The target is a MucB/RseB N-terminal domain-containing protein from the Terrabacteria group. Its binding site is built mostly from loops and strands, with a short helical stretch, and mixes exposed hydrophobic side chains with many charged ones.

Target sequence: MVLHKPSCRMRLMRFDEVLRRTDGPAVASEIDALRTPGRYVLEGVHQVSSGEHWQFRLDIDDAAQTWILERSRGPSSSYRDGIMQDEDGKSEGSFERSLAAGDVTKMALPTQLLWWGRASESLSPVLVQHVGTHSILVTFEHREDQAIRTTLVVDDNDGIARRRIGRGEEATIVTAVRSVSPEEVLPPAEFTPLTDWIRPSY

The starting design is a helical minibinder of 86 residues: GVEGMTEEELIKEGRKVAIKHFPEEYSNKVFVLLDYYEEKGKTEEGLENSKAASKFIIKRLKKNPKVKEEHIEEFIELIEQLFKLN

In silico complex, binder last:
């Protein structure tokens, strides 16, 4: 049985129809509308295009305009009050969160990816499909090479992406999302080695 | 050189340098920077944000042993010319 009926919140989105680039910003707006502002903790795995991977925990707070990204390998980073900070120090100037957030952080803010056909963005959505119980799969076409396709799976309950498949072997998989109170203090992240990597075909 | 290049040409060339020579994390940050600049860089606040973000990206590229200084210098030349067009 295929669970494919879209929610009422998604009634403006055209499912199973090929989209034009000019339709992209409207799709992004519909996805933004799914988000309930809050503080969220995301856990997952990121694979770079070479095939190497690392686990992450992202703590992102919409009201505070902060995030903290911890990784099992490589530099952790954070953002607060316009300032990026990592192991090498703080940024000298301040800039918007959307400039500071990388691709993993944008799983919590998926419309900030460069994929929505706005202005000079290199990708735009070409197909939107309702998949599974709560998921929206968006397929994207590259502006300069239409054979290049990327995908994003967004949970329609919270507007947070669960799967992002980029170019080559690049992928980000969010394996857990929870809403947390603004006052909760998290201990440093601990990463248990994965016994098996979950293949992005899902 | 870069003198005489249009804004569109500088942005396109900046993306090309980044995707060809920088680690994926930083090439993606460059793309975000250049899209932001194209949308908001004509305002005083947008230009200041763009300059601050570019400085951060450049400092981190300089600390990355996988990135050759000559490619960072190429990027800097493009971005400085781009910001002068304001």
């Amino acid at each position: 049985m295929v669970l494919h009926k879209p929610s009422c919140r998604m009634r403006l989105m055209r499912f199973d129809e090929v989209l034009r680039r000019t339709d992209g910003p409207a799709v992004a707006s519909e996805i933004d509308a799914l988000r309930t502002p809050g503080r969220y903790v995301l856990e997952g795995v990121h694979q770079v295009s070479s095939g190497e991977h690392w686990q992450f925990r992202l703590d992102i707070d919409d009201a505070a305009q902060t995030w903290i990204l911890e990784r099992s390998r490589g530099p952790s980073s954070s953002y607060r009050d316009g300032i990026m900070q990592d192991e090498d120090g703080k940024s000298e100037g301040s800039f918007e969160r959307s400039l500071a957030a990388g691709d993993v952080t944008k799983m919590a803010l998926p419309t900030q990816l460069l994929w929505w056909g706005r202005a000079s963005e290199s990708l735009s959505p070409v197909l939107v499909q309702h998949v599974g119980t709560h998921s929206i799969l968006v397929t994207f076409e590259h502006r300069e090479d239409q054979a290049i396709r990327t995908t994003l799976v967004v949970d329609d309950n919270d507007g947070i992406a669960r799967r992002r498949i980029g170019r080559g072997e690049e992928a980000t998989i969010v394996t857990a999302v929870r809403s947390v109170s603004p006052e909760e203090v998290l201990p440093p992240a601990e990463f248990t080695p994965l016994t098996d990597w979950i293949r992005p075909s899902y | 050189g870069v003198e005489g290049m249009t804004e569109e040409e500088l942005i396109k060339e900046g993306r090309k340098v980044a995707i060809k020579h920088f680690p994926e994390e930083y090439s993606n940050k460059v793309f975000v920077l250049l899209d932001y600049y194209e949308e908001k860089g004509k305002t005083e606040e947008g230009l200041e944000n763009s300059k601050a973000a570019s400085k951060f990206i450049i400092k981190r590229l300089k600390k990355n042993p996988k990135v050759k200084e000559e490619h960072i210098e190429e990027f800097i030349e493009l971005i400085e010319q781009l910001f002068k067009l304001n």

The binder's second and third helices lie across target Phe95, Leu99 and Leu114, with target Asp86, Asp88, Glu96 and Asp103 offering polar contacts around them. Each candidate carries one or more replacements in the incumbent, the best binder so far, and is judged against it. Every structure and binding outcome here comes from computation rather than measurement.

## Candidate 1: position 56

The replacement is phenylalanine 56 to arginine, in the third helix, where the ring rests against target Met84, Ser91 and Phe95. The candidate ranks far lower. No reliable pose emerges, so its contacts cannot be read, but a charged side chain probably suits this largely hydrophobic patch poorly.

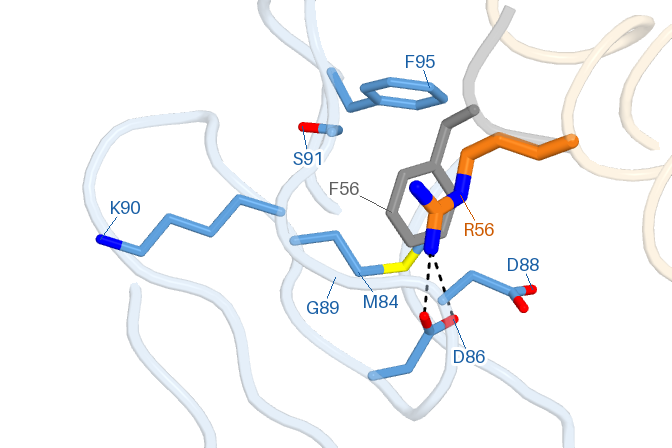
Phenylalanine 56 to arginine, with the old side chain in gray, the new one in orange, and target residues including Met84, Ser91 and Phe95 in blue. In every panel, a dashed line is a polar contact in that particular model; the description keeps to bonds found in a majority of the models.

## Candidate 2: position 60

Arginine 60 to lysine alters a third-helix residue that lies against target Asp86 and Asp88, forms a salt bridge with the former and hydrogen bonds to the target's Gly89 backbone. This is predicted to impair binding. Lysine pairs with both aspartates, but the packing and backbone bond disappear. Keeping the charge evidently does not reproduce what arginine's broad guanidinium group does in this pose.

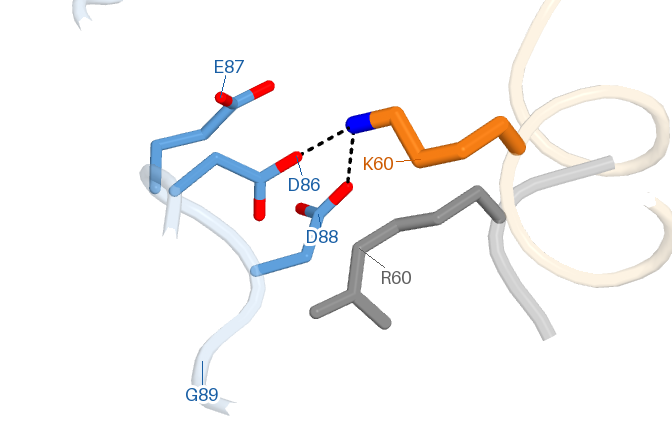
Arginine 60 to lysine, beside target Asp86, Asp88 and Gly89.

## Candidate 3: position 29

In the second helix, lysine 29 to aspartate replaces a hydrogen-bond donor to the backbone of target Ala100. A much weaker binder is expected. Aspartate finds no steady partner, and binder Asn49 and Arg60 lose their bonds to the target backbone. A short, negative side chain may be costly to place near backbone carbonyls.

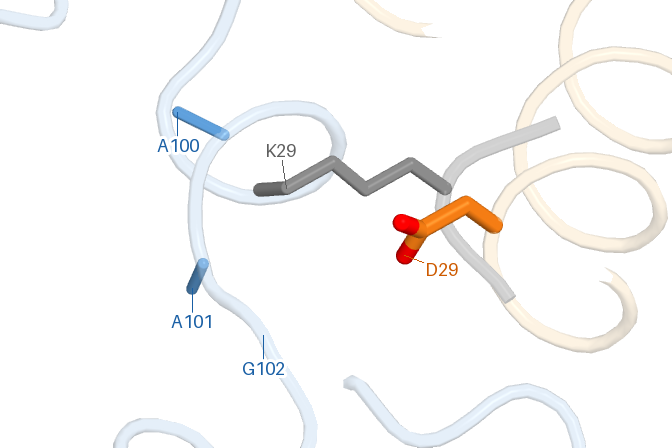
Lysine 29 to aspartate, with target Ala100, Ala101 and Gly102.

## Candidate 4: position 38

Glutamate 38 to lysine reverses the charge of a second-helix residue that touches and hydrogen bonds to target Ser120. The ranking is essentially unchanged, and the incumbent stays. Lysine keeps the packing, loses the bond and sits near the like charge of target Arg143, which suggests a tolerant position.

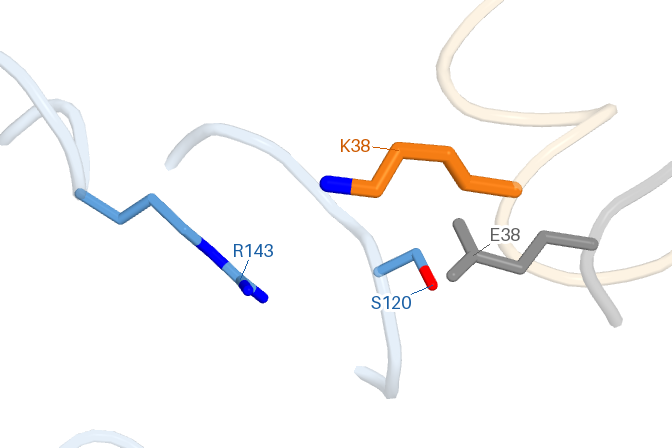
Glutamate 38 to lysine, near target Ser120 and Arg143.

## Candidate 5: position 25

Glutamate 25 to tyrosine enlarges a second-helix residue that only grazes target Arg71. The replacement is predicted to destabilize the complex. The ring settles against target Arg71 and Pro75, while binder Glu24 trades its hydrogen bonds to target Ser49 for contacts with target Val48 and Arg71. That rearrangement may cost more than the added packing returns.

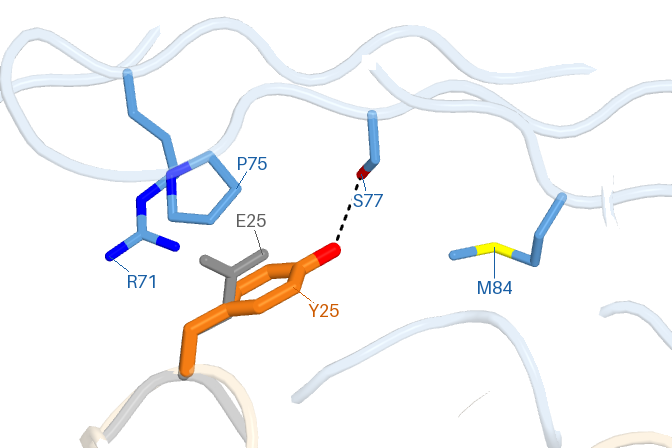
Glutamate 25 to tyrosine near target Arg71 and Pro75, with the old binder superimposed on the new pose.

## Candidate 6: position 29

Lysine 29 to methionine keeps a long side chain but removes the amine that bonds to the target's Ala100 backbone. This candidate ranks lower. Methionine makes no lasting contact, and binder Asn49 loses its bond to the backbone of target Glu96. The likely problem is an interaction given up with nothing in exchange.

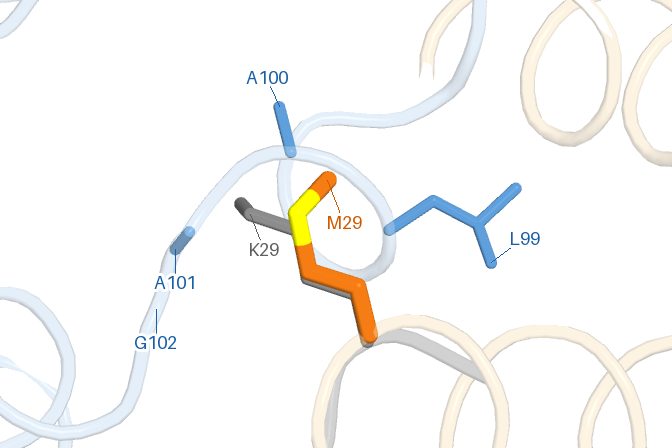
Lysine 29 to methionine, alongside target Leu99 through Gly102.

## Candidate 7: position 52

Alanine 52 to glycine removes a third-helix methyl group that sits against target Gly93 and Phe95. Binding is predicted to be severely impaired. Glycine only brushes target Phe95, and binder Asn49 again loses its backbone bond. Both poorer packing and glycine's tendency to loosen helices could contribute.

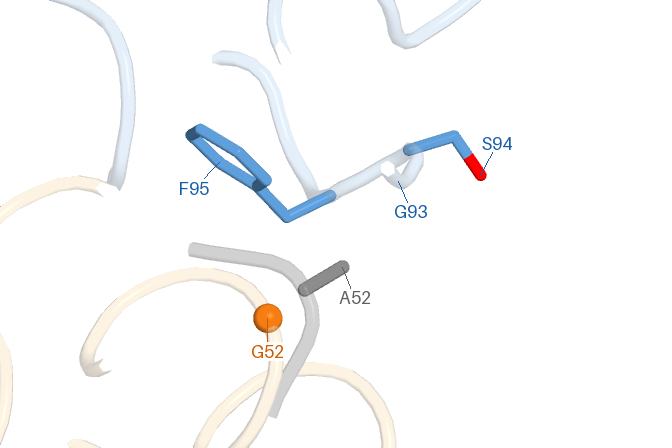
Alanine 52 to glycine, facing target Gly93, Ser94 and Phe95.

## Candidate 8: positions 19, 29 and 64

This candidate combines isoleucine 19 to leucine, lysine 29 to glutamine and asparagine 64 to aspartate. In the binder, first-helix Ile19 leans on target Arg167, Lys29 bonds to target Ala100, and loop residue Asn64 has no steady contact. The combination ranks far lower. Leucine scarcely reaches target Arg167, the other new residues hold no contact, and binder Arg60 loses its packing. Several parts of the interface seem to loosen, though no single replacement can be blamed.

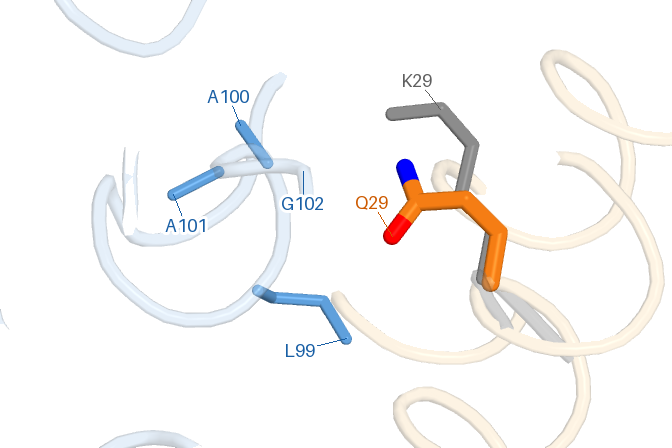
Lysine 29 to glutamine, with target Leu99 through Gly102.

## Candidate 9: positions 29, 32 and 38

Lysine 29 to glutamine, valine 32 to proline and glutamate 38 to lysine all fall in the second helix. The valine nestles against target Leu99 and Leu114, while the old lysine and glutamate bond to target Ala100 and Ser120, respectively. The set is predicted to destabilize the complex greatly. Those bonds vanish, and proline retains only target Leu114. Proline may also distort the helix, but its effect is not isolated.

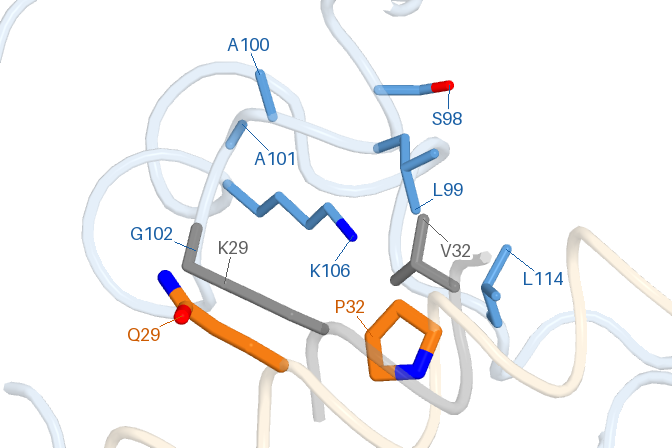
Valine 32 to proline and lysine 29 to glutamine, near target Leu99, Ala100 and Leu114.

## Candidate 10: positions 24, 52 and 53

Glutamate 24 to leucine accompanies alanine 52 to serine and alanine 53 to leucine. The second-helix glutamate bonds to target Ser49 and lies against target Glu170. Both alanines touch target Phe95, with binder Ala53 also meeting target Leu99. The candidate is expected to be a far weaker binder. It has no dependable pose, so crowding where the alanines sat is only a plausible explanation.

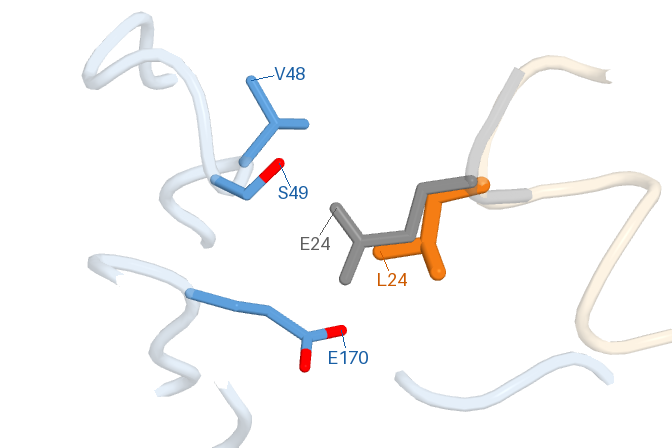
Glutamate 24 to leucine near target Val48, Ser49 and Glu170, with the variant superimposed on the earlier pose.

## Candidate 11: positions 15, 29 and 53

The replacements are arginine 15 to glutamine, lysine 29 to methionine and alanine 53 to tryptophan. The first-helix arginine sits near the like charge of target Arg143, the lysine bonds to target Ala100, and the alanine meets target Phe95 and Leu99. The result ranks much lower. Glutamine removes the charge conflict but makes little contact, and methionine has no steady partner. Tryptophan covers target Phe95, Leu99 and Ala100, yet binder Glu24 and Tyr36 lose hydrogen bonds. Its bulk may disturb the fit, although the methionine is already unfavorable alone.

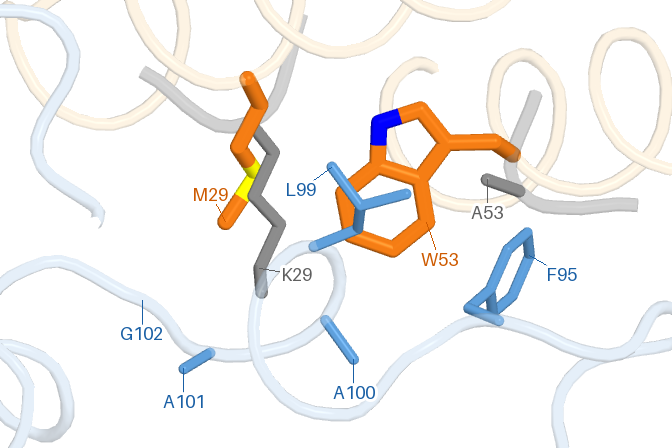
Alanine 53 to tryptophan and lysine 29 to methionine, with target Phe95, Leu99 and Ala100.

## Candidate 12: positions 29, 49 and 52

Lysine 29 to isoleucine joins asparagine 49 to arginine and alanine 52 to lysine. The old lysine and the third-helix asparagine bond to the target backbone at Ala100 and Glu96, respectively, and both asparagine and alanine press on target Phe95. Together the changes are predicted to impair binding sharply. The binder adopts a different pose, with isoleucine on target Leu99 and the new charged residues hardly in contact. Long side chains probably fit poorly around target Phe95.

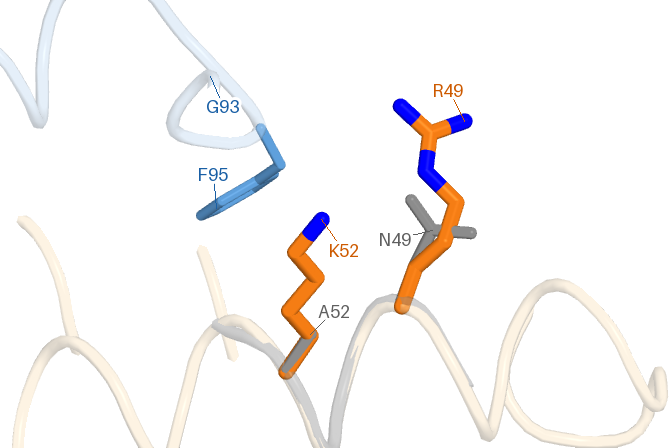
Asparagine 49 to arginine and alanine 52 to lysine near target Gly93 and Phe95, with the old binder superimposed on the new pose.

## Candidate 13: position 28

Asparagine 28 to histidine changes a second-helix residue that touches and hydrogen bonds to target Asp103. It is predicted to stabilize the complex, and the candidate becomes the incumbent. Histidine keeps both interactions, so the contacts do not clearly explain the gain. The ring may fit better, and it may help that binder Arg15 no longer sits close to target Arg143.

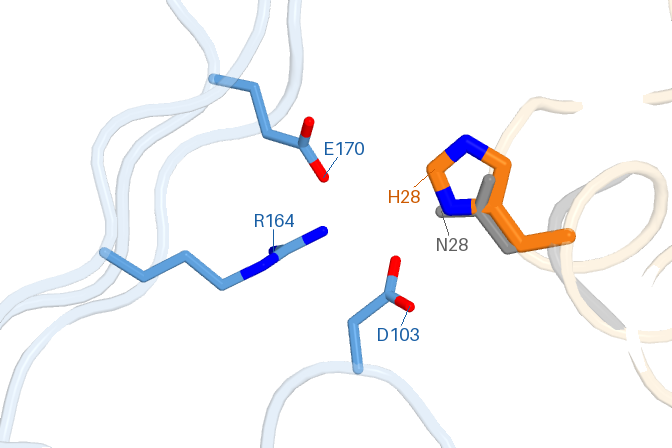
Asparagine 28 to histidine, with target Asp103, Arg164 and Glu170.

## Candidate 14: position 32

Valine 32 to serine puts a hydroxyl where the binder meets target Leu99 and Leu114. The candidate ranks about level with the incumbent and is not kept. Serine hydrogen bonds to target Lys106, which plausibly offsets the lost hydrophobic packing.

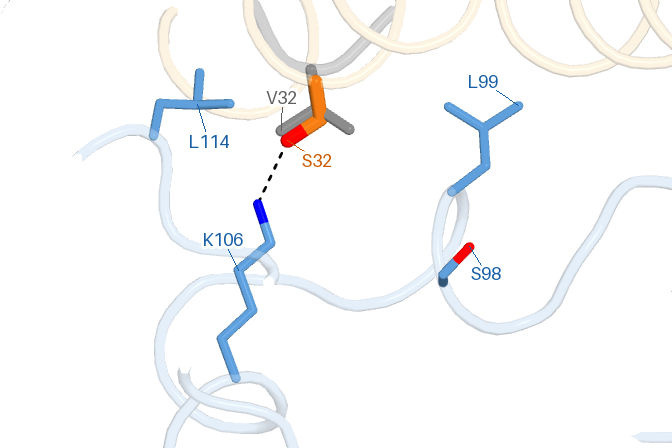
Valine 32 to serine, among target Leu99, Lys106 and Leu114.

## Candidate 15: position 29

Lysine 29 to leucine removes the bond to the target's Ala100 backbone, now with binder His28 next door. A stronger binder is expected, and the replacement is carried forward. Leucine lightly skims target Leu99 through Gly102. Its branched shape may suit this stretch better than flexible methionine or charged aspartate, but the contacts are faint, and those alternatives appear only alongside Asn28.

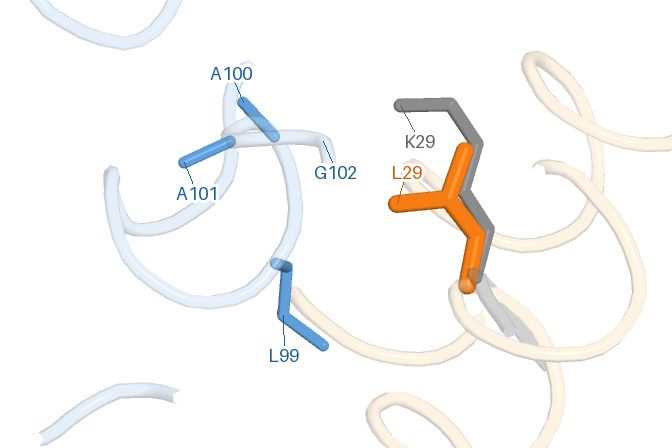
Lysine 29 to leucine, beside target Leu99, Ala100, Ala101 and Gly102.

## Candidate 16: positions 19, 29 and 32

Isoleucine 19 to leucine comes with leucine 29 to glutamine and valine 32 to serine. In the incumbent, Ile19 has no steady contact, Leu29 skims target Leu99 through Gly102, and Val32 meets target Leu99 and Leu114. The candidate ranks lower. The new leucine stays unengaged, glutamine and serine make only glancing contacts, and binder Leu33 comes off target Leu99. Thinner hydrophobic cover there is a likely cause.

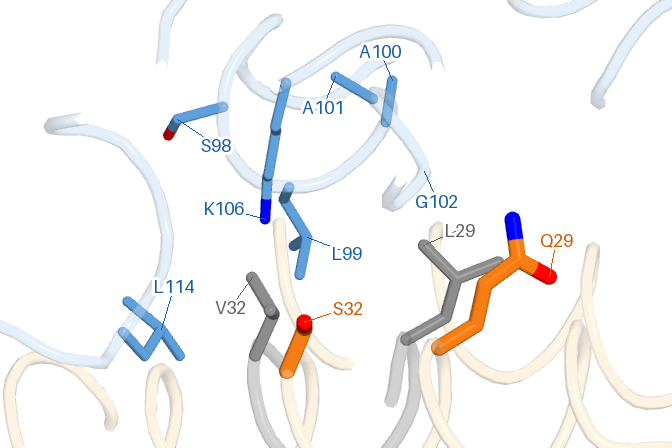
Valine 32 to serine and leucine 29 to glutamine, with target Leu99, Ala100, Lys106 and Leu114.

## Candidate 17: positions 28, 32 and 44

Here the replacements are histidine 28 to asparagine, valine 32 to serine and glutamate 44 to lysine. The histidine engages target Asp103, the valine contacts target Leu99 and Leu114, and the third-helix glutamate has no steady partner. The complex is predicted to be strongly destabilized. Asparagine bonds to target Asp103 without packing against it, serine bonds to target Lys106, and lysine stays free. Binder Leu33 again leaves target Leu99. Losing histidine probably contributes, given its earlier benefit.

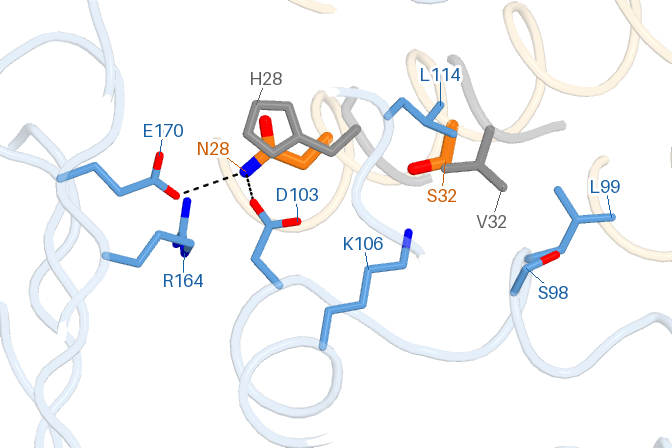
Valine 32 to serine and histidine 28 to asparagine, near target Leu99, Asp103 and Lys106.

## Candidate 18: positions 32, 44 and 60

Valine 32 to serine and glutamate 44 to lysine now accompany arginine 60 to glutamate. Beforehand, the valine rests on target Leu99 and Leu114, the glutamate has no steady contact, and the arginine forms a salt bridge with target Asp86. The combination is predicted to improve binding and becomes the incumbent.

Local contacts do not explain this: serine touches only lightly, lysine remains unengaged, and the new glutamate sits near the like charge of target Asp86. However, the pose shifts. Binder Arg15 gains a salt bridge with target Glu144 and binder Ile19 meets target Ile148, while binder Glu24 and Glu25 release target Ser49 and Arg71. The benefit may come from this reseating, and it cannot be assigned to one replacement.

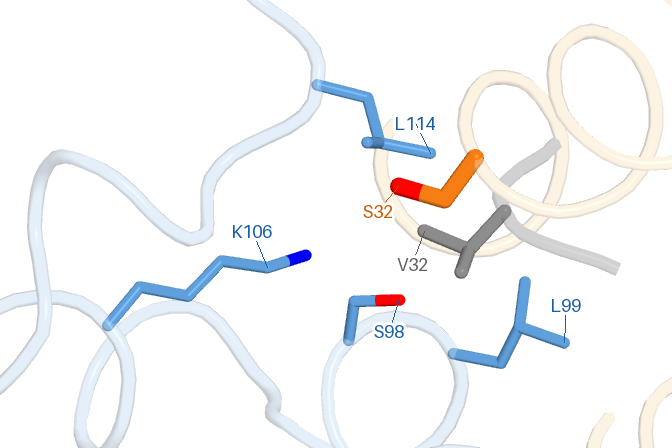
Valine 32 to serine, with target Ser98, Leu99, Lys106 and Leu114.

## The resulting design

The best design overall is candidate 18: GVEGMTEEELIKEGRKVAIKHFPEEYSHLVFSLLDYYEEKGKTKEGLENSKAASKFIIKELKKNPKVKEEHIEEFIELIEQLFKLN

It carries His28, Leu29, Ser32, Lys44 and Glu60, ranks far higher than the starting design, and has a confidently predicted interface.

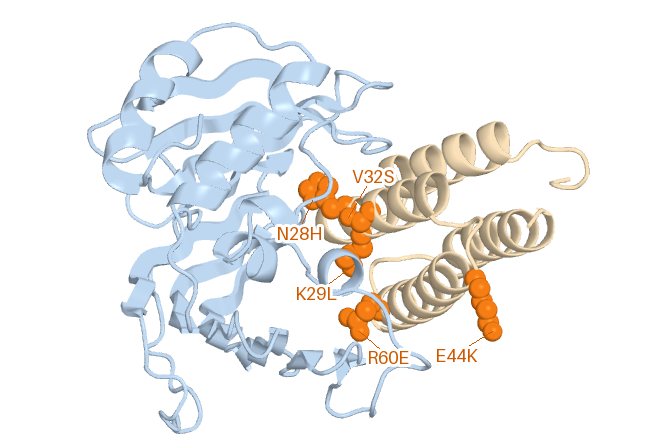
The final complex, with the target in pale blue, the binder in pale orange, and side chains that differ from the start as orange spheres.

## What this target wants

The predictions favor a close fit around target Phe95, with an aromatic ring at binder position 56, alanines at 52 and 53, and Asn49 reaching the target backbone. On the binder's second helix, they favor histidine at 28 against target Asp103 and Trp115, and leucine beside it at 29. Position 32 accepts valine or serine, and position 38 tolerates either charge in the starting design.

In the final model, binder Phe31 lies against target Leu123, His142 and Ile148, and binder Asp35 bonds to target Ser120 and Ser122. Binder Tyr36 and Lys40 hold target Glu96, while binder Lys55, Lys63 and Lys66 pair with other acidic target residues. None of these is tested by replacement. Charge matching alone is a poor guide at binder position 60, where lysine ranks lower and glutamate belongs to a favored combination with a shifted pose.

The predictions argue against arginine at binder position 56, glycine at 52, aspartate or methionine at 29, and tyrosine at 25. With less certainty, because the evidence comes from combinations, they also discourage glutamine at 29, proline at 32, and bulky side chains at 49, 52 and 53, where the binder lies close against target Phe95.